# Mutating a minibinder against an Immunity protein 63 domain

The target was an Immunity protein 63 domain-containing protein from Flavobacteriales: MNNDITLKELKKSKEKLLPEIKCLEENQLTFLWFDDFYDGPLNGVLKYQDKEYKYEIVSDYMKLEYPRIFAVVALTNEELKEEKYWNDLYKELVKNQSEKEESLEAFFEQQKKRKVINYGNRKVLWCYVSS

The starting design was a 94-residue minibinder: MSRKLRAALEALRRVGLNPDDYEFAIMMYRERRNSYDVILRSKSKPEFIIVIIDEDTGEVRSSLLDEETGRVTELPGDPPSEGLVEYIRENLRR

Folding the sequences together gives this model.
Amino acid sequence: MNNDITLKELKKSKEKLLPEIKCLEENQLTFLWFDDFYDGPLNGVLKYQDKEYKYEIVSDYMKLEYPRIFAVVALTNEELKEEKYWNDLYKELVKNQSEKEESLEAFFEQQKKRKVINYGNRKVLWCYVSS
Amino acid sequence: MSRKLRAALEALRRVGLNPDDYEFAIMMYRERRNSYDVILRSKSKPEFIIVIIDEDTGEVRSSLLDEETGRVTELPGDPPSEGLVEYIRENLRR
């Protein structure tokens, strides 16, 4: 079946569209990082078969919908570099400072100004369910 | 002191907590919510205070995370009543 389902479409109609997308087992994946502290992993980068991909939650985490279901989409080399740059910068800032809040606040004020990559129109390659 | 940390410490006073009992642990910005999460660690108890500052409305909400149980309790915008505080202290003391 030829179904180029986008991330945006999947989020809007996941019950209808999920059966059309191949589901990977979570143990086939290596999670490289995630970009939320409080709610646990909602977005991030994972590795599958030696290649990096973007993952993003499609279940409704605000309504505490369980199990959590994630979509996996491709990253271009430029997108991966951007994602890695900001993750690395954050980790070094946290690791190397004596818990100085001003440096973190300054970092996040800069992050607010950056252009966020929107993956909504990207084809969903796979889904997986988190236990 | 950053502006967000100052706001978080002021929020502690509004819920009846002494800011001197806490120390800064970490700060995160949540782009999807346009909010800051300021995490404060208790100096004396195995607990954290999570202060969420909404950048659009200015609303500040606080929650207590019990480190040992993982339970999160939302704190009111106003201080809890003295009766509730005394109940907790008398019946949940370590």

The target's site included a helical stretch bearing Glu101, Leu104, Glu105, Phe108 and Lys112, and a loop with aromatic Phe37 and Tyr38 between acidic Asp36 and Asp39. The binder met the helical stretch mainly with its N-terminus and first strand, which also reached the loop.

All structures were modelled, and all effects on binding were predicted by scoring those models, not measured. Each trial was compared with the working design, the best up to that point.

## Trial 1: I26T/M27Q/E55L

I26T/M27Q/E55L ranked lower than the starting design. Binder Ile26 had rested on target Val94, Met27 on target Leu104, Glu105 and Phe108, and Glu55 had paired with target Lys112. The variant could not be placed reliably. Polar replacements at two hydrophobic contacts, or the missing acid, could have been responsible.

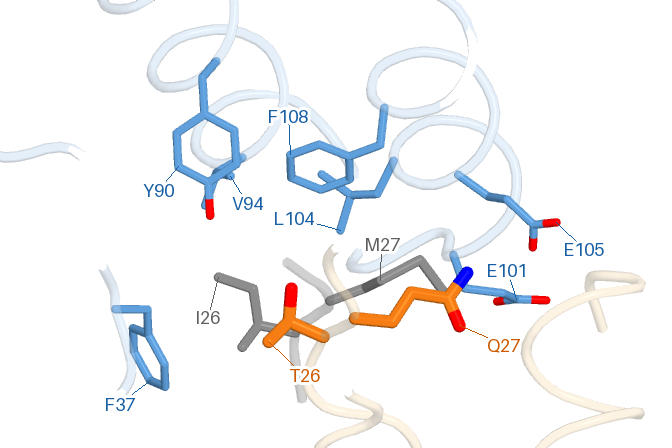
M27Q and I26T, laid onto the earlier pose near target Val94, Leu104 and Phe108, with old side chains gray, new ones orange and target residues blue. Throughout, dashed lines are the polar contacts of just the one model drawn; only those that persist from model to model count as bonds in the text.

## Trial 2: L5A/F24Y/M27F

With L5A/F24Y/M27F, predicted binding was reduced. Binder Leu5 and Phe24 had both touched target Glu101, and Phe24 also met target Leu104. No dependable pose emerged. Phenylalanine kept binder position 27 hydrophobic, but its rigid ring may have fitted less well than flexible methionine.

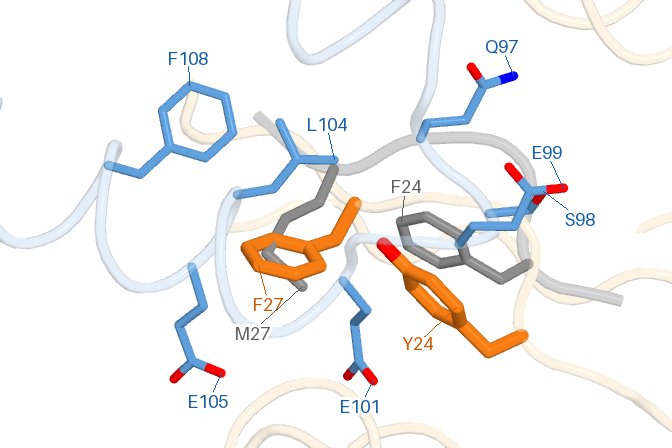
M27F and F24Y beside target Glu101, Leu104, Glu105 and Phe108.

## Trial 3: E31R/S81R

E31R/S81R was expected to enhance affinity and became the working design. Binder Glu31 had only grazed the target, whereas Arg31 hydrogen-bonded to the backbone of target Gln111 and lay against Val116. Binder Ser81 had made no lasting contact, but Arg81 reached target Tyr38 and formed a salt bridge with Asp39.

Arginine's length and charged, hydrogen-donating tip plausibly suited both loop positions, though neither mutation was tested alone. Binder Arg32 also gained contact with target Leu42, and binder Tyr87 with target Phe37.

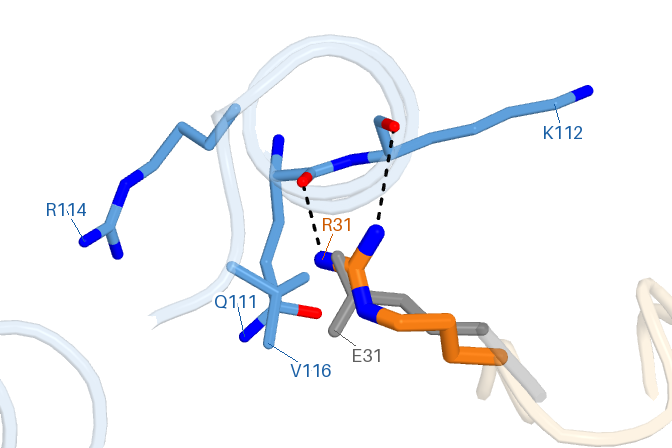
E31R with target Gln111, Lys112, Arg114 and Val116.

## Trial 4: E55W/R81I/Y87L

E55W/R81I/Y87L ranked far lower, and its pose was uncertain. It removed the charges that paired binder Glu55 with target Lys112 and binder Arg81 with target Asp39, along with the Tyr87 ring that met target Phe37. Hydrophobic replacements could not form those salt bridges, a possible reason for the drop.

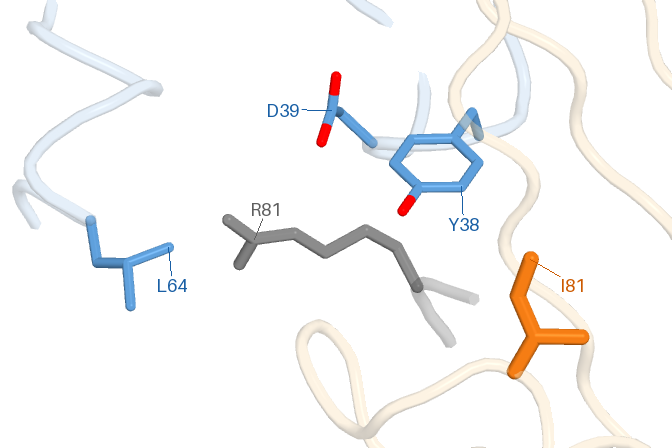
R81I, laid onto the earlier pose, near target Tyr38, Asp39 and Leu64.

## Trial 5: A25Q/M27I

A25Q/M27I was inferior by the score. Binder Ala25 had made a backbone hydrogen bond to target Lys100, while Met27 lay against target Leu104 and Glu105. The modelling settled on no clear arrangement. Glutamine's bulk or isoleucine's branching may have disturbed this strand's close approach.

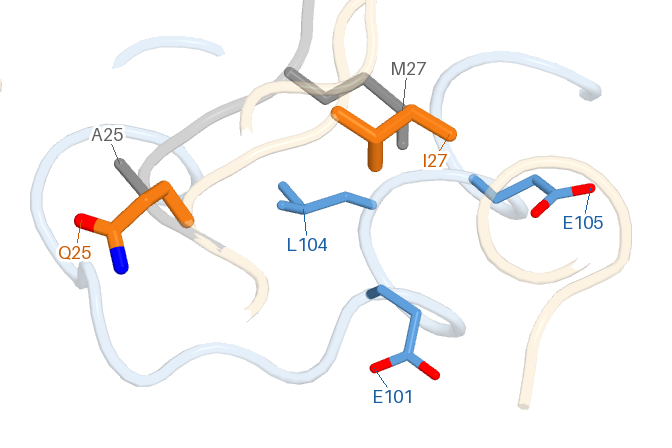
M27I and A25Q near target Glu101, Leu104 and Glu105.

## Trial 6: K4A/L84I

K4A/L84I left predicted binding about unchanged and was not carried forward. Binder Ala4 lost the lysine's packing on target Glu105 but kept the backbone hydrogen bond, suggesting that the main chain mattered more here. Binder Leu84 had touched target Phe37 and Tyr38; Ile84 kept only Tyr38, and its backbone hydrogen bond moved there from Phe37. New contacts, including a salt bridge from binder Arg3 to target Glu109, may have compensated.

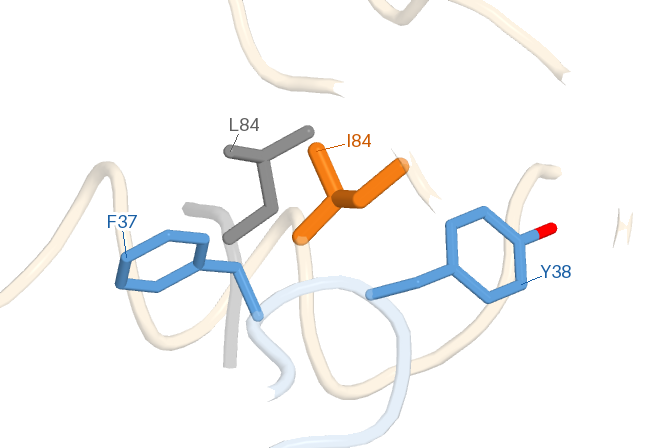
L84I beside target Phe37 and Tyr38.

## Trial 7: Y29D/L84I/Y87R

Y29D/L84I/Y87R was predicted to destabilize the complex greatly, and gave no trustworthy pose. Binder Tyr29 had lain against target Phe108 and Lys112, and both Leu84 and Tyr87 against target Phe37. Since L84I had been tolerated in trial 6, exchanging the aromatic rings for charged groups was the likelier cause.

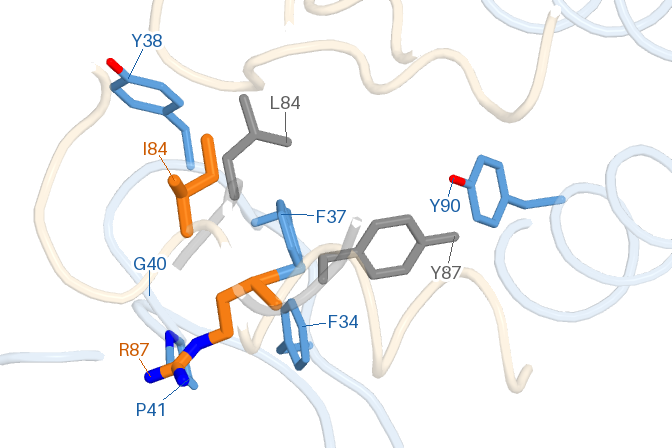
Y87R and L84I near target Phe34, Phe37 and Tyr38.

## Trial 8: M1R/R30H/E55R

Predicted binding was sharply reduced by M1R/R30H/E55R, and the binder's placement was unresolved. Binder Met1 had hydrogen-bonded through its backbone to target Glu102, and Arg30 had touched target Asp36 and Tyr38. Histidine offered less reach, while reversing the charge of binder Glu55 may have turned attraction to target Lys112 into repulsion.

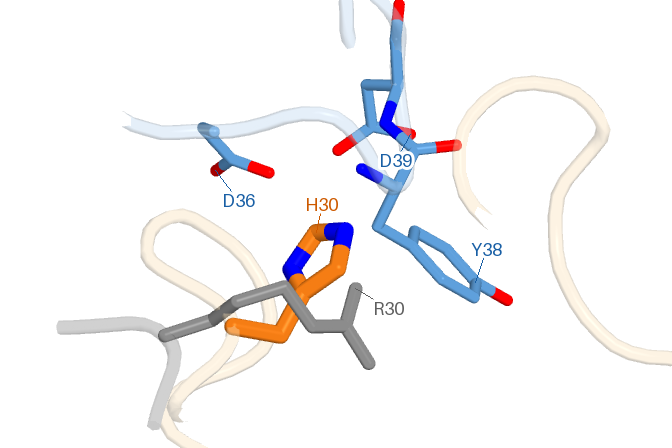
R30H, laid onto the earlier pose, with target Asp36, Tyr38 and Asp39.

## Trial 9: R31I/R33N/R81I

R31I/R33N/R81I ranked lower. Binder Ile31 still touched target Val116 but could not hydrogen-bond to the Gln111 backbone. Binder Arg33 had contacted target Tyr38, Met62 and Asp39, whereas Asn33 held none of them. Binder Ile81 met target Asp39 and Tyr61 without a salt bridge. Packing alone apparently did not replace the arginines' polar contacts.

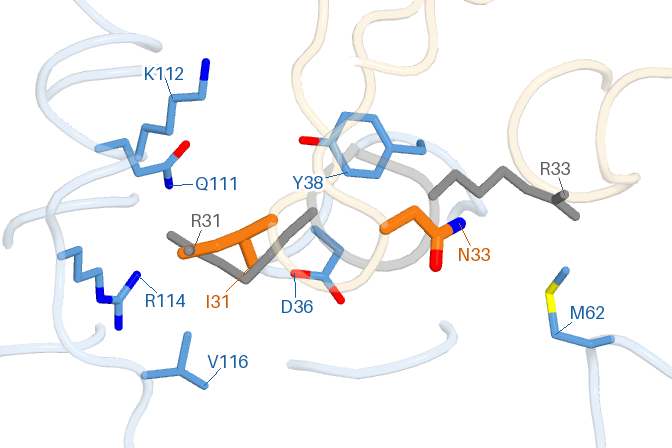
R31I and R33N with target Tyr38, Met62, Gln111 and Val116.

## Trial 10: S2K/E82V

S2K/E82V was expected to reduce affinity. Binder Ser2 had nestled among target Glu101, Glu102 and Glu105, hydrogen-bonding to the last. Lys2 only brushed Glu105, and the backbone hydrogen bonds of binder Met1 and Arg3 disappeared. Binder position 82 made no persistent contact either way. A snug N-terminal fit therefore seemed to matter more than complementary charge.

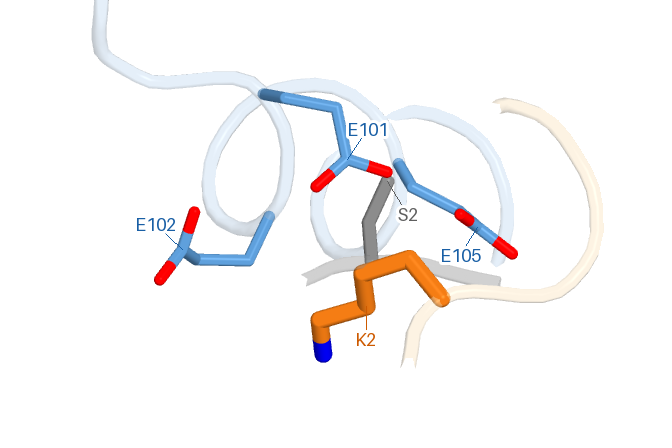
S2K near target Glu101, Glu102 and Glu105.

## Trial 11: D37T/R61E/P76A

D37T/R61E/P76A ranked far higher and became the working design. Binder Asp37 had only skimmed target Tyr38, and none of the new side chains held a stable target contact, so direct contacts did not explain the gain.

Elsewhere, binder Met27 regained target Phe108 and binder Arg31 added a backbone hydrogen bond to target Asp36, while binder Arg33 lost its salt bridge to target Asp39. The mutations, in the binder's second, fourth and fifth strands, may have acted indirectly through its fold.

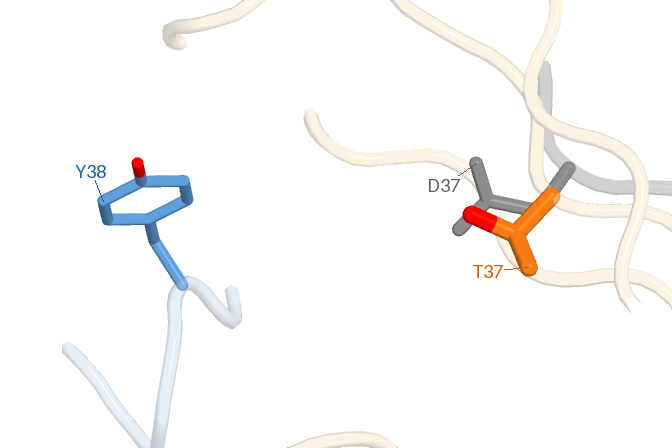
D37T near target Tyr38.

## Trial 12: M1I/L5R/R31N

M1I/L5R/R31N was far inferior by the score, with no well-defined pose. Binder Met1 and Leu5 had contacted target Glu102 and Glu101 respectively, and Arg31 had linked target Asp36, Gln111 and Val116. Asparagine may have been too short for that span, although the N-terminal mutations could also have contributed.

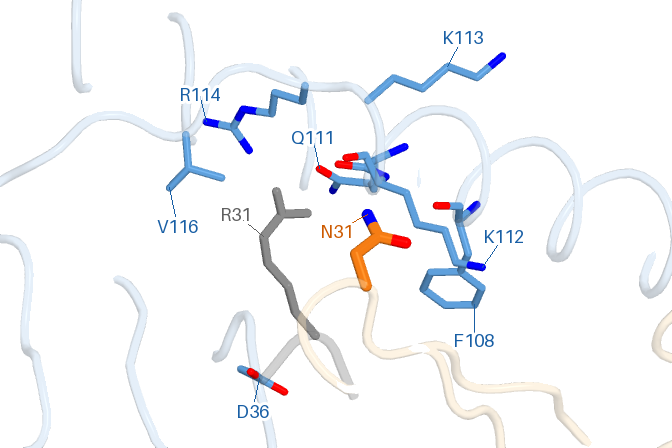
R31N, laid onto the earlier pose, with target Asp36, Gln111 and Val116.

## Trial 13: R31V/R32N

R31V/R32N was predicted to destabilize the complex substantially. Binder Val31 kept only a glancing contact with target Gln111. Binder Arg32, despite lying near the positive target Lys11, had formed salt bridges with target Asp36 and Glu56 and leaned on Leu42 and Tyr61; Asn32 retained none of this. A new salt bridge from binder Arg30 to target Asp39 evidently could not make up for the shortened, uncharged pair.

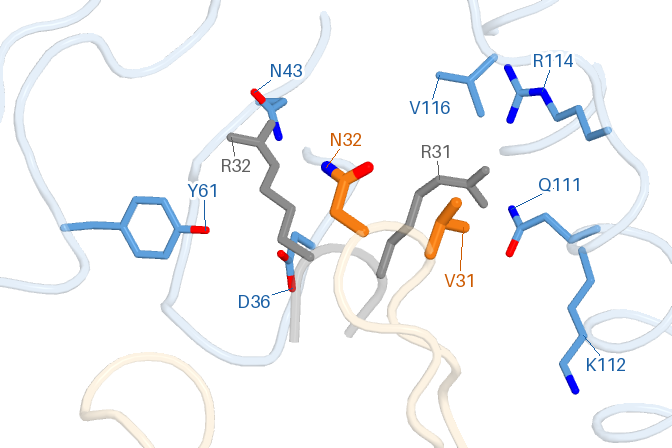
R32N and R31V with target Asp36, Tyr61, Gln111 and Val116.

## Trial 14: L5A/R81K

For L5A/R81K, predicted binding was greatly reduced. Binder Ala5 still touched target Glu101, as leucine had. Binder Arg81 had spread across target Tyr38, Asp39 and Leu64, but Lys81 met only Asp39. Because the charge was conserved, arginine's broad, flat tip may have been what counted, though L5A could also have loosened the binder's first helix.

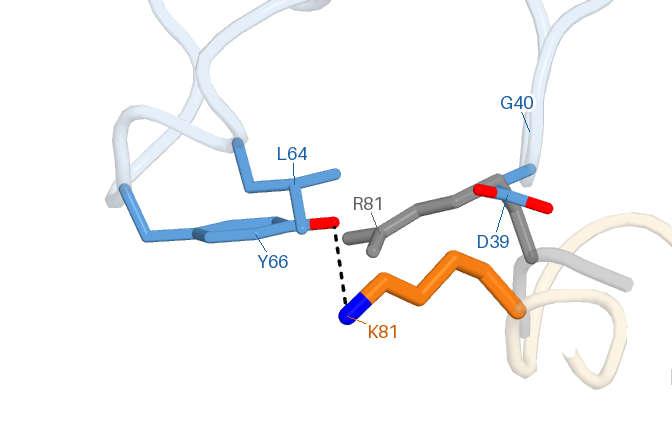
R81K near target Asp39 and Leu64, with the old binder laid onto the new pose.

## Trial 15: F24K/R32L/Y87W

F24K/R32L/Y87W ranked much lower and could not be docked with confidence. Binder Phe24 had covered target Lys100, Glu101 and Leu104, and Tyr87 had met target Phe34 and Phe37. Lysine lacked the ring, tryptophan may have been too bulky, and leucine could not reproduce binder Arg32's salt bridges. Their effects could not be separated.

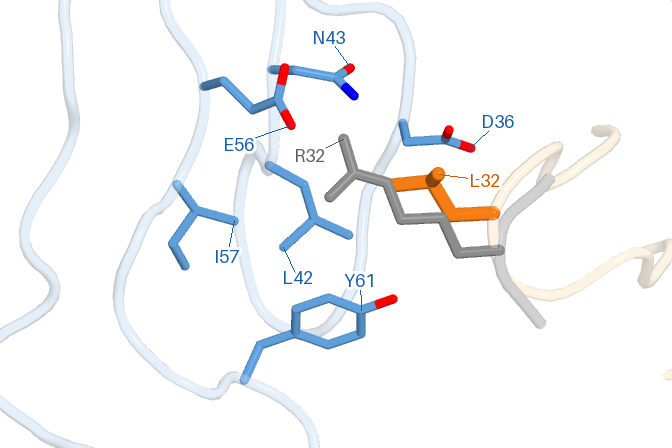
R32L with target Asp36, Leu42, Glu56 and Tyr61.

## Trial 16: M27V/R81Y

M27V/R81Y was expected to reduce affinity severely, and its binding mode remained unclear. Valine was probably too short to follow binder Met27 across target Leu104, Glu105 and Phe108. Tyrosine kept a flat group at binder position 81 but lacked arginine's flexibility and positive charge beside target Asp39.

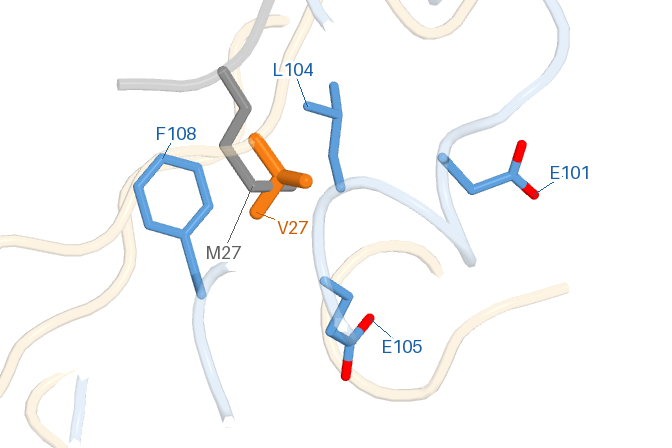
M27V beside target Leu104, Glu105 and Phe108.

## Trial 17: R32E/E55R/E82D

R32E/E55R/E82D was markedly inferior by the score and yielded no convincing pose. Binder Glu82 had scarcely reached target Asp39, making the charge reversals the stronger suspects. In the old pose, binder Glu32 would have faced target Asp36 and Glu56, and binder Arg55 would have faced target Lys112.

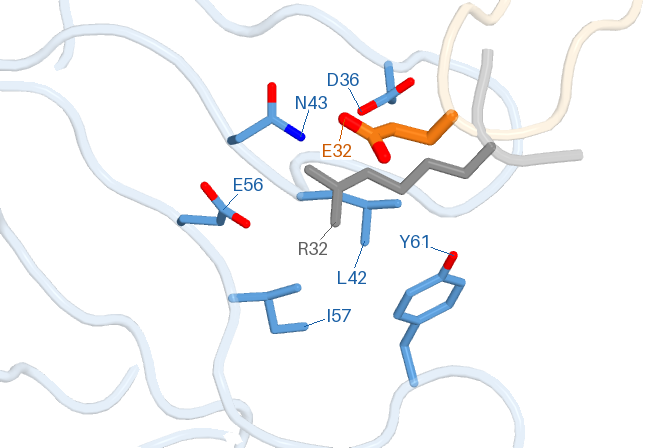
R32E with target Asp36, Leu42, Glu56 and Tyr61.

## The final design

The best design came from trial 11 and carried E31R/D37T/R61E/P76A/S81R. It ranked far higher than the start, with a confidently predicted interface.

Final sequence: MSRKLRAALEALRRVGLNPDDYEFAIMMYRRRRNSYTVILRSKSKPEFIIVIIDEDTGEVESSLLDEETGRVTELAGDPPREGLVEYIRENLRR

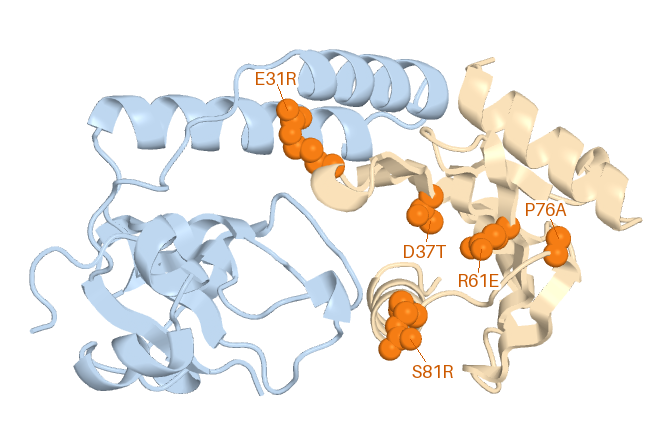
The final complex, with the target pale blue, the binder pale orange and side chains differing from the start as orange spheres.

## What this target wants from a binder

The predictions favored arginines in the binder's loops: Arg31 reaching target Gln111 and Val116, Arg32 pairing with target Asp36 and Glu56, and Arg81 lying across target Tyr38, Asp39 and Leu64. Every variant replacing one of them ranked lower, even with lysine at binder position 81.

Along the target's helical stretch, they favored flexible, unbranched Met27 on the binder, flanked by aromatic Phe24 and Tyr29, against target Leu104 and Phe108. Small binder Ser2 suited target Glu105, and acidic binder Glu55 suited target Lys112. Target Phe37 was met by binder Tyr87 and an aliphatic residue at position 84. Binder Thr37, Glu61 and Ala76 were favored as a set, without direct contacts.

The predictions argued against shortening the loop arginines, reversing salt-bridge charges, putting charges in place of the aromatic rings or enlarging binder Ser2. Because mutations always came in groups, each single-position preference remains an inference.